# Binder edits against a DUF4139 domain-containing protein

The binder covers a surface made mostly of strand edges. Two target strands offer backbone for pairing, with greasy side chains between charged ones, and a hydrophobic patch lies beside them. The target is a DUF4139 domain-containing protein from unclassified Chryseobacterium, and the stretch used may be one domain of it. The binder is an 85-residue minibinder. Every structure and outcome here is computed by a prediction model; none has been tested in the laboratory, so whether any design really binds is unknown.

Target sequence: MNDKANEKFFSSYQEKTFTYDLIIHNNKKEVITIDIKDQIPLSKDESIKIELLQSDNADVDKEKGFLSWNVKISPSETKKFRVSYKVRYPKDFSLSNLK

Starting binder sequence: METYTLYIFRSRLPDGRVRIRVVVVQPDGRKVAKDVEFDPSDELAVRELTFEGFFDEVGLGVEVEVRADELLPFPDDDLEELVDE

Predicted complex (target, then binder):
């Protein structure tokens, strides 16, 4: 009979959702093309899960932790991008300085 | 047509404040950066993050609208290395 490794059971988790807007305004007198790269959190800890809920059609680079939009912005035009992601983590785990 | 790249970095400082760093790569490859550091418990500062003084040279407005509980949950790590490559 093979010995079995003990598996630990997590009995409780916490979830927090983070939502924000990026607002980009073109103050130039010509159309510009802009590649916008906004940082999102990465986790290498298997007990922490990050789920992207809203990214307004961003390309996701999970290796570098960026959302990317490539857009054209007309003179005086404003573009708005909403990002929302959820973090699930063990209740006794400290997410550094959430307050 | 001119092409720009805009990086937005977000980190937590050891004293609990947040740093938002905006880096603009201009069409000629020049990089211009601006930092804002704020107390996330200050509701007005959180809501109205802008980099308007940044714009004379680059011609772009950047605003980051966040709420008090919408800040990045993780400690600062070596994310600035991504721009140096």
């Amino acid at each position: 009979m093979n010995d079995k490794a003990n598996e630990k059971f997590f009995s409780s988790y916490q979830e927090k959702t983070f939502t924000y807007d990026l607002i980009i305004h073109n103050n130039k007198k010509e159309v510009i093309t802009i590649d916008i790269k906004d940082q999102i959190p990465l986790s290498k800890d298997e007990s922490i899960k990050i789920e992207l809920l809203q990214s307004d059609n961003a390309d996701v680079d999970k290796e570098k932790g960026f959302l990317s939009w490539n857009v054209k912005i007309s003179p005086s035009e404003t573009k708005k991008f909403r990002v929302s992601y959820k973090v699930r983590y063990p209740k006794d785990f400290s997410l550094s300085n959430l307050k | 047509m001119e092409t720009y790249t805009l990086y937005i970095f977000r980190s937590r400082l050891p004293d609990g404040r947040v740093r938002i760093r905006v880096v603009v790569v201009q069409p000629d490859g020049r990089k211009v950066a601006k930092d804002v550091e704020f107390d996330p418990s200050d509701e007005l500062a959180v809501r109205e993050l802008t980099f308007e003084g940044f714009f004379d040279e680059v011609g772009l407005g950047v605003e980051v609208e966040v709420r008090a509980d919408e800040l990045l949950p993780f400690p600062d790590d070596d994310l600035e290395e991504l721009v140096d490559e």

In the starting model, the binder's first strand (Glu2 to Arg10) pairs with target residues Thr33 to Gln39, and its fifth strand (Gly59 to Glu65) pairs with Asp21 to Asn27. Binder Leu6 sits over target Ile24, Ile34 and Ile36. The loop after strand five covers target Phe18, Pro41, Tyr85 and Leu95, and a C-terminal helix reaches target Phe66. Each variant below is compared with the baseline, the best design so far.

## V66Q and D76Q

Val66, at the end of the binder's fifth strand, only grazes target Tyr20. Asp76, in the loop beyond, has no steady contact. The variant with V66Q and D76Q is likely a better binder than the baseline, by prediction, and becomes the new baseline. Gln66 now rests against Tyr20, as does binder Leu72, while Gln76 still touches nothing steadily. The longer side chain at 66 may help, but the two edits are not separated.

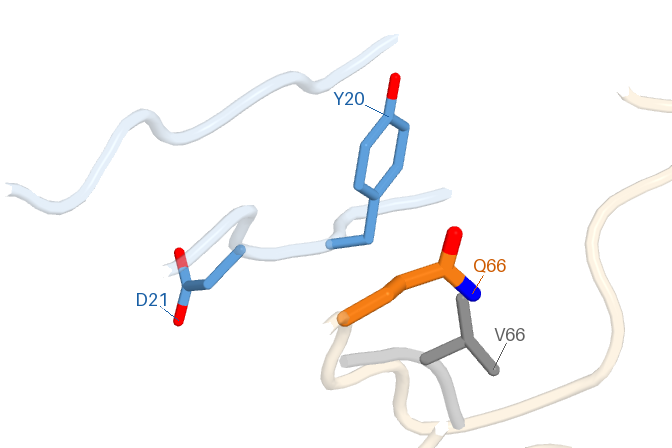
Close-up of V66Q, with the old binder laid onto the new pose: old side chain gray, new one orange, target residues Tyr20 and Asp21 blue. Here and below, any dashes link polar atoms that lie close in one sampled model; the text counts only contacts that most of the models share.

## Y4F and E70D

Tyr4, on the first strand, pairs through its backbone with target Thr33 and Asp35. Glu70, in the loop, forms a salt bridge with target Lys16 and lies against Phe18. The variant is predicted to be affinity-preserving, and the baseline stays. Phe4 keeps both backbone pairings and Asp70 keeps the salt bridge, though it loses Phe18. The tyrosine hydroxyl is probably not essential here, and either acid can meet the lysine's charge.

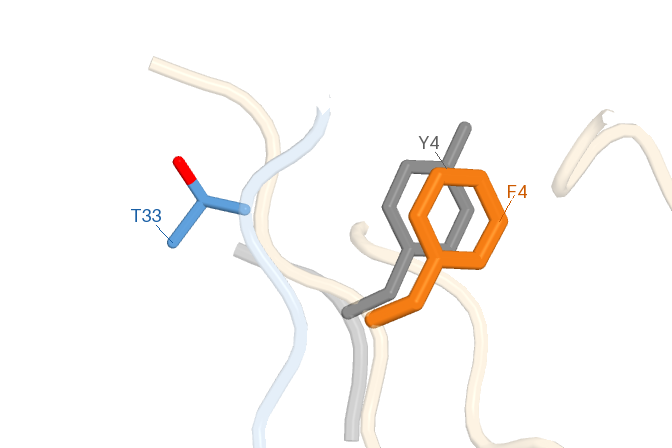
Close-up of Y4F with target residue Thr33.

## F9M and L71E

Phe9, on the first strand, contacts target Phe66, and Leu71, in the loop, contacts target Lys99. Were the binder to take on F9M and L71E, the expected result would be no real change in binding, so the baseline is kept. Met9 touches both Gln39 and Phe66, while Glu71 merely brushes Phe18. Methionine, also hydrophobic, plausibly stands in for phenylalanine.

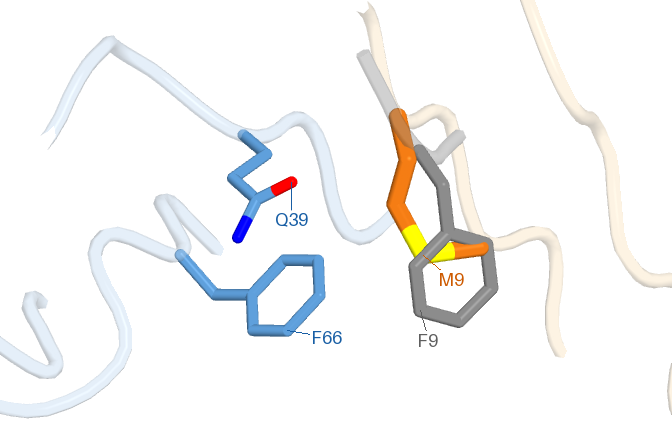
Close-up of F9M with target residues Gln39 and Phe66.

## E65Y and L72F

Glu65, late in the fifth strand, pairs with target Ile23 and lies against it. Leu72, in the loop, covers target Phe18 and Tyr20. With E65Y and L72F, the binder appears in the model to bind the target just as tightly, and the baseline is unchanged. The pose shifts: Tyr65 pairs with Asp21 instead, and Phe72 contacts Phe18 and Tyr85. Binder Tyr7 and Phe9 lose target Phe66. One hydrophobic residue replaces another at 72, which may be why little changes there.

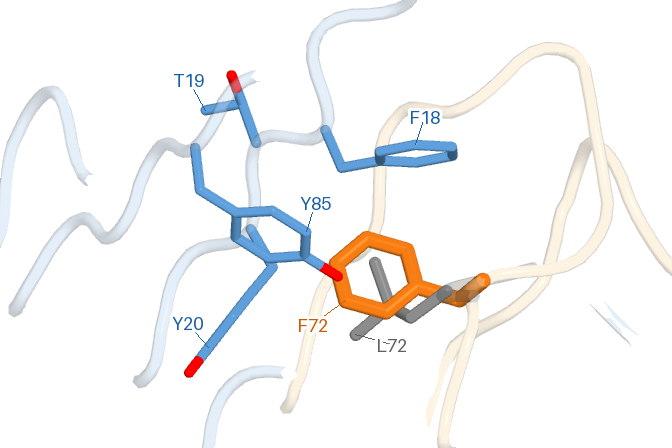
Close-up of L72F with target residues Phe18, Thr19, Tyr20 and Tyr85.

## I8L and E63K

Ile8, on the first strand, touches target Leu22 and Asp38 and pairs with Lys37 and Gln39. Glu63, on the fifth, pairs with His25 and hydrogen-bonds to Asn27. This variant is likely on par with the baseline, according to the prediction, and is not carried forward. Leu8 reproduces every contact of Ile8, as expected from two side chains so alike in size and greasiness. Lys63 keeps the backbone pairing but loses Asn27.

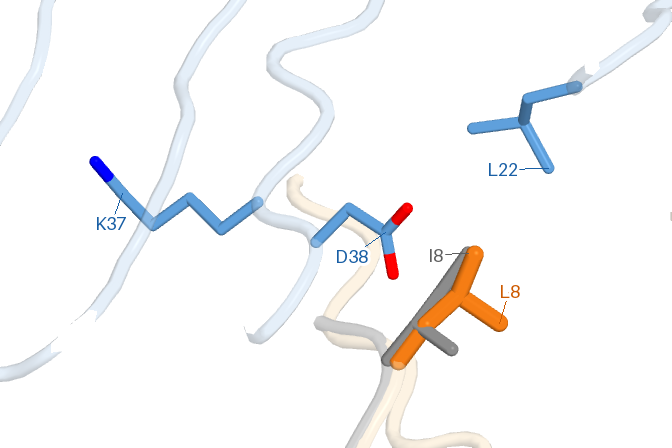
Close-up of I8L with target residues Leu22, Lys37 and Asp38.

## L6S and R10N

Leu6, in the middle of the first strand, sits against target Ile34 and pairs with Asp35 and Lys37. Arg10, at the strand's end, forms a salt bridge with Asp38, covers Tyr20 and hydrogen-bonds to Gln39. The variant is predicted to be strongly affinity-lowering, and the baseline stands. Ser6 keeps its backbone pairing but not the contact with Ile34, and Asn10 only brushes Gln39. A small polar residue probably suits the isoleucines poorly, and asparagine has no charge to offer Asp38; the drop cannot be divided between them.

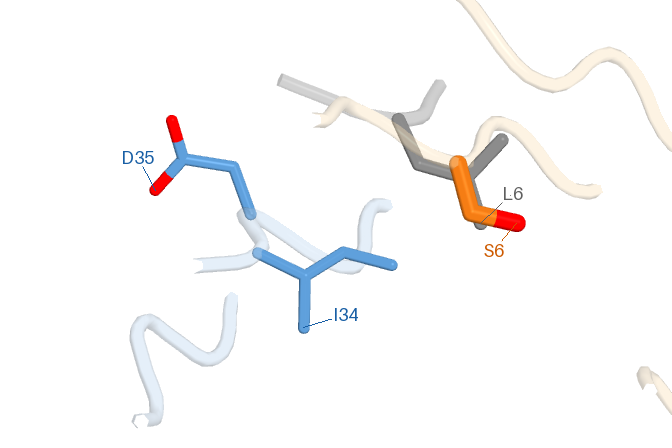
Close-up of L6S with target residues Ile34 and Asp35.

## E2K and G61S

Glu2, at the start of the first strand, scarcely meets target Thr33. Gly61, on the fifth strand, pairs with Asn27. Were the binder to take on E2K and G61S, the model would expect no change in binding, and the baseline remains. Lys2 gains a salt bridge with target Glu30, a sensible match of charge, and Ser61 gains a hydrogen bond to Asn27 while pairing with His25. The pose also shifts, however, and binder Tyr7 and Phe9 lose target Phe66, which may offset the gains.

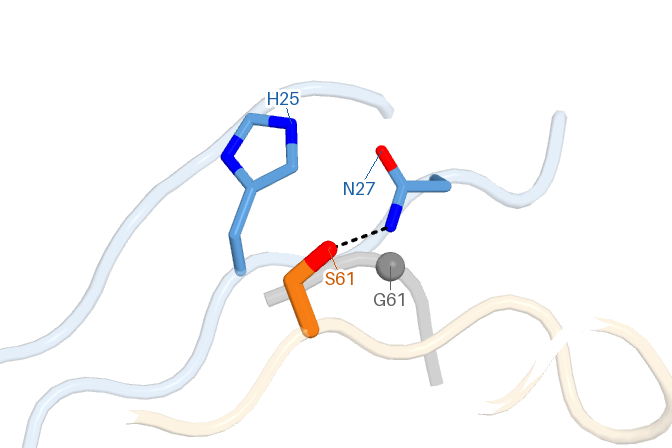
Close-up of G61S, with the old binder laid onto the new pose, and target residues His25 and Asn27.

## L6Y and F9Y

Leu6 again starts against target Ile34, with backbone pairing to Asp35 and Lys37, and Phe9 against target Phe66. With L6Y and F9Y, the binder appears, in the prediction, to bind the target far less tightly, so the baseline is retained. Tyr6 keeps its pairing and reaches Ile24 and Ile36, yet Tyr9 has no steady contact. Tyrosine is bulkier and more polar than leucine, which may suit this greasy spot badly, but the contacts at 6 alone don't explain so large a drop.

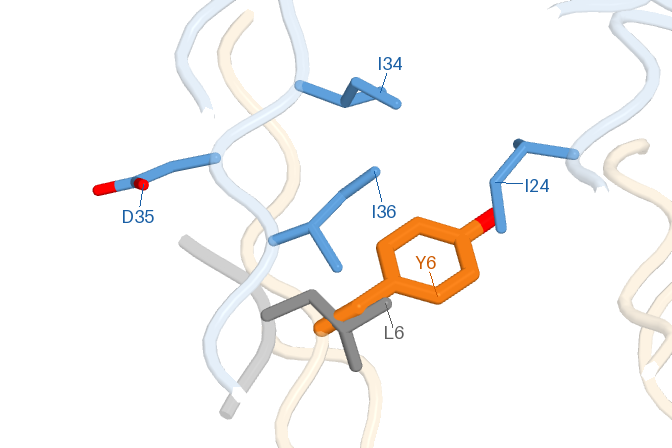
Close-up of L6Y with target residues Ile24, Ile34, Asp35 and Ile36.

## Q66P and L71R

Gln66 lies against target Tyr20, and Leu71 against target Lys99. This variant is likely on par with the baseline as modelled, and is set aside. Pro66 barely meets Thr19 and Tyr20, and Arg71 only grazes Phe18. Arginine has the same charge as Lys99, so losing that contact is unsurprising. In the shifted pose, binder Tyr4 gains Lys28, Ile32 and Ile34 while Phe66 is given up, a trade that may leave the balance level.

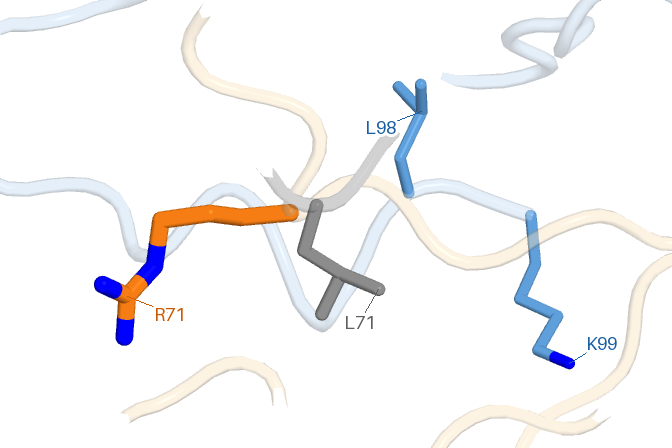
Close-up of L71R with target residues Leu98 and Lys99.

## E65R and L71I

Glu65 pairs with target Ile23 and lies against it, close to the acidic Asp21; Leu71 contacts Lys99. The variant is predicted to be affinity-enhancing, and it becomes the new baseline. Arg65 pairs with Asp21 and still covers Ile23, while Ile71 has no steady contact. Binder Tyr4 and Leu6 gain isoleucine contacts as the pose shifts. Replacing a negative charge with a positive one near Asp21 is a plausible reason, though L71I came along with it.

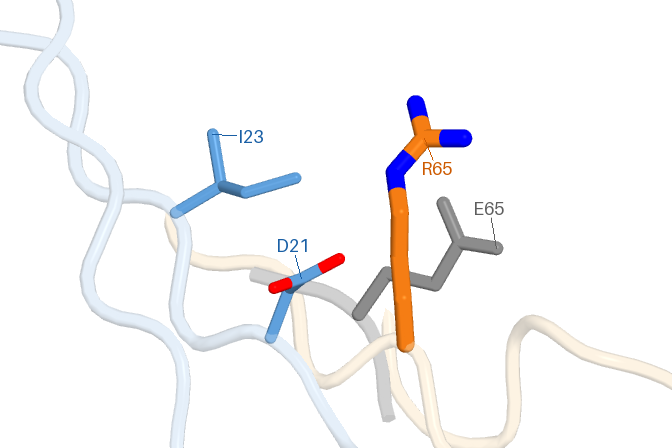
Close-up of E65R, with the old binder laid onto the new pose, and target residues Asp21 and Ile23.

## L72K and D78H

Leu72 now covers target Phe18, Pro41 and Leu95. Asp78, near the helix, forms a salt bridge with target Lys64 and touches Phe66. Were the binder to take on L72K and D78H, the predicted result would be no change in binding, and the baseline holds. Lys72 keeps only Phe18, and His78 loses its contacts. Why these losses cost so little is not evident from the contacts.

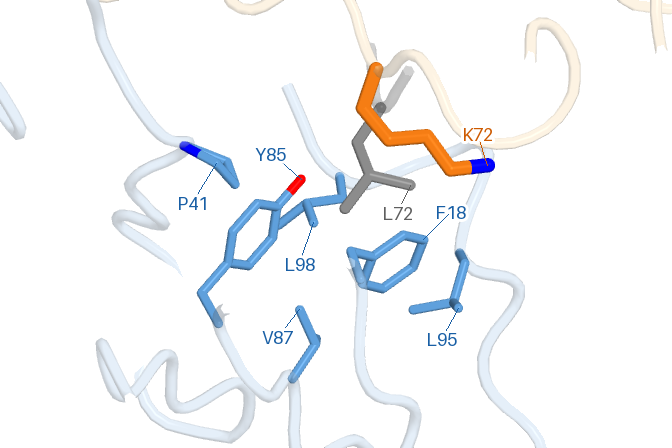
Close-up of L72K with target residues Phe18, Pro41, Tyr85, Val87, Leu95 and Leu98.

## R10V and E63D

Arg10 holds its salt bridge with target Asp38. Glu63 pairs with Ile23 and lies against it. With R10V and E63D, the binder appears to bind the target less tightly in the model, and the baseline is kept. Val10 has no steady contact, whereas Asp63 keeps both of Glu63's. The lost charge pairing at 10 is the likelier cause, though the edits were made together.

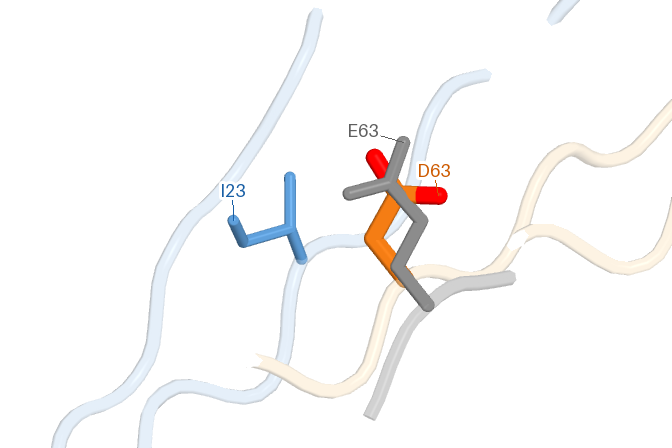
Close-up of E63D with target residue Ile23.

## P75E and L79H

Pro75, in the loop, touches target Lys99. Leu79, on the helix, covers Asp38, Gln39 and Phe66. This variant is likely on par with the baseline, by prediction, and goes no further. Glu75 only skims Lys99, while His79 hydrogen-bonds to Gln39 but loses Asp38 and Phe66. A polar contact may be making up for the lost greasy one.

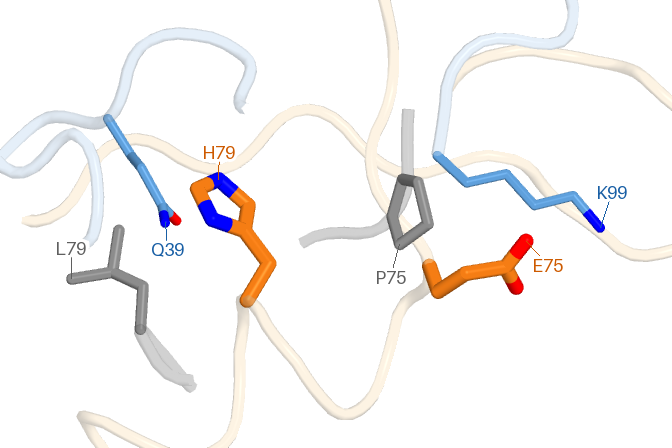
Close-up of L79H and P75E, with the old binder laid onto the new pose, and target residues Gln39 and Lys99.

## P73F and F74L

Pro73, in the loop, touches target Leu98. Phe74 beside it covers Pro41, Leu42, Ser43, Ile48, Ile50 and Leu98. The variant is predicted to be affinity-enhancing and becomes the new baseline. Phe73 only brushes Leu98 and Lys99, and Leu74 keeps Pro41, Leu42, Ser43 and Leu98 but loses the two isoleucines. Meanwhile Gln76 now hydrogen-bonds to the backbone of Ile40 and Leu42. Those new bonds may outweigh the lost contacts; which edit allows them is unresolved.

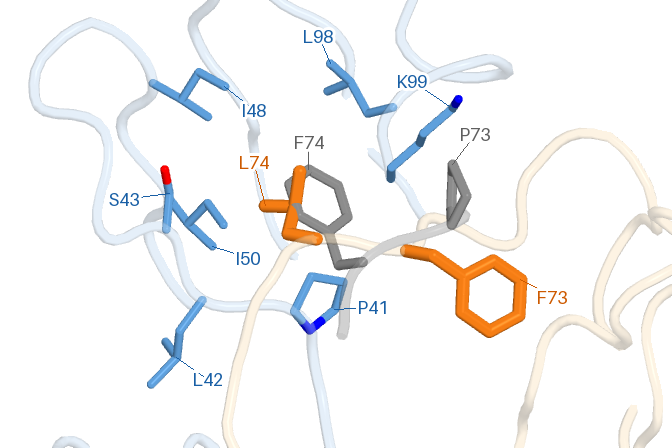
Close-up of F74L and P73F with target residues Pro41, Leu42, Ser43, Ile48, Ile50, Leu98 and Lys99.

## R65E and R67K

Arg65 pairs with target Asp21 and lies against Ile23; Arg67, just past the strand, has no steady contact. Were the binder to take on R65E and R67K, the expected result would be a loss of binding, and the baseline stays. Glu65 pairs with Ile23, and Lys67 takes over the pairing with Asp21 as the pose shifts. Binder Tyr4 and Leu6 lose isoleucine contacts. Returning a negative charge to the neighborhood of Asp21 probably hurts.

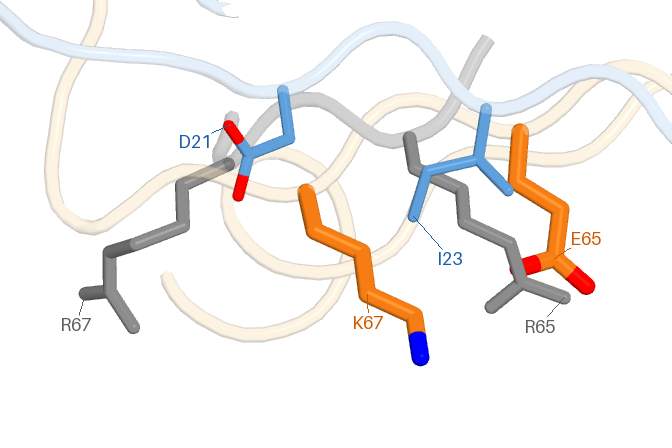
Close-up of R65E and R67K, with the old binder laid onto the new pose, and target residues Asp21 and Ile23.

## T3E and R67K

Thr3, on the first strand, lightly touches target Thr33 and Asp35, and Arg67 again has no steady contact. With T3E and R67K, the binder appears to bind the target just as tightly, as far as the model can tell, and the baseline is unchanged. Glu3 lies against Thr33, Lys67 remains without a steady partner, and binder Leu6 loses Ile24. Lysine and arginine share a charge, so little change at 67 is reasonable.

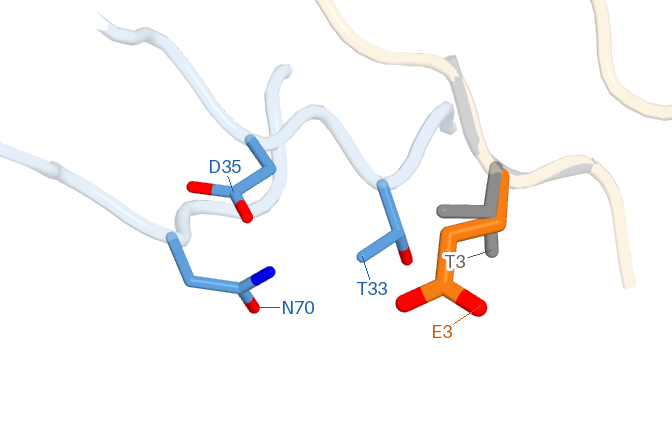
Close-up of T3E with target residues Thr33, Asp35 and Asn70.

## The final design

The best design overall is the P73F and F74L variant, which also carries V66Q, D76Q, E65R and L71I. It is predicted to bind far better than the starting design.

Final binder sequence: METYTLYIFRSRLPDGRVRIRVVVVQPDGRKVAKDVEFDPSDELAVRELTFEGFFDEVGLGVEVRQRADEILFLPQDDLEELVDE

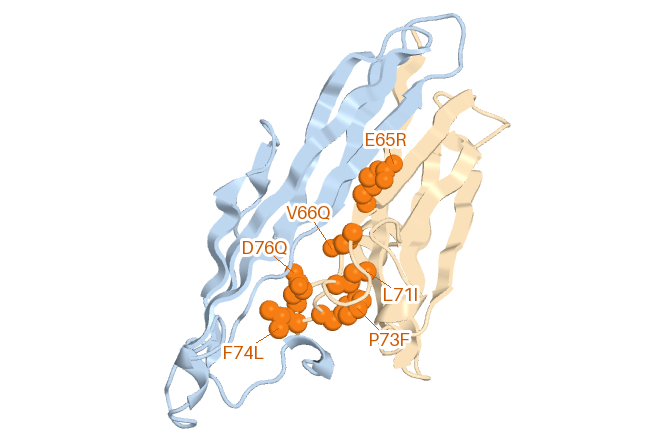
The whole final complex, target pale blue and binder pale orange, with side chains that differ from the start as orange spheres.

## What this target wants from a binder

The predictions favor two binder strands that pair with target residues Asp21 to Asn27 and Thr33 to Asp38. On the first strand, position 6 calls for a medium-sized greasy side chain such as leucine over Ile24, Ile34 and Ile36; serine and tyrosine both came with large predicted losses, each alongside another edit. Position 10 favors arginine, whose charge answers Asp38; asparagine and valine both lost that bridge in weaker variants, again in company. Position 8 accepts isoleucine or leucine.

On the fifth strand, position 65 favors arginine near Asp21. Glutamate there is best avoided: its return came with a loss, while R67K, its partner in that variant, appeared harmless alongside T3E. Glutamine at 66 came in with a gain, but proline later matched it, so its own worth is uncertain.

In the loop, leucine at 74 keeps a greasy contact with Pro41, Leu42 and Leu98, and glutamine at 76 can reach the backbone of Ile40 and Leu42. Both belong to the best design, though neither was tested alone. Positions 4, 9, 72 and 79 look more forgiving, since the predictions barely moved with Y4F, F9M, L72F, L72K or L79H.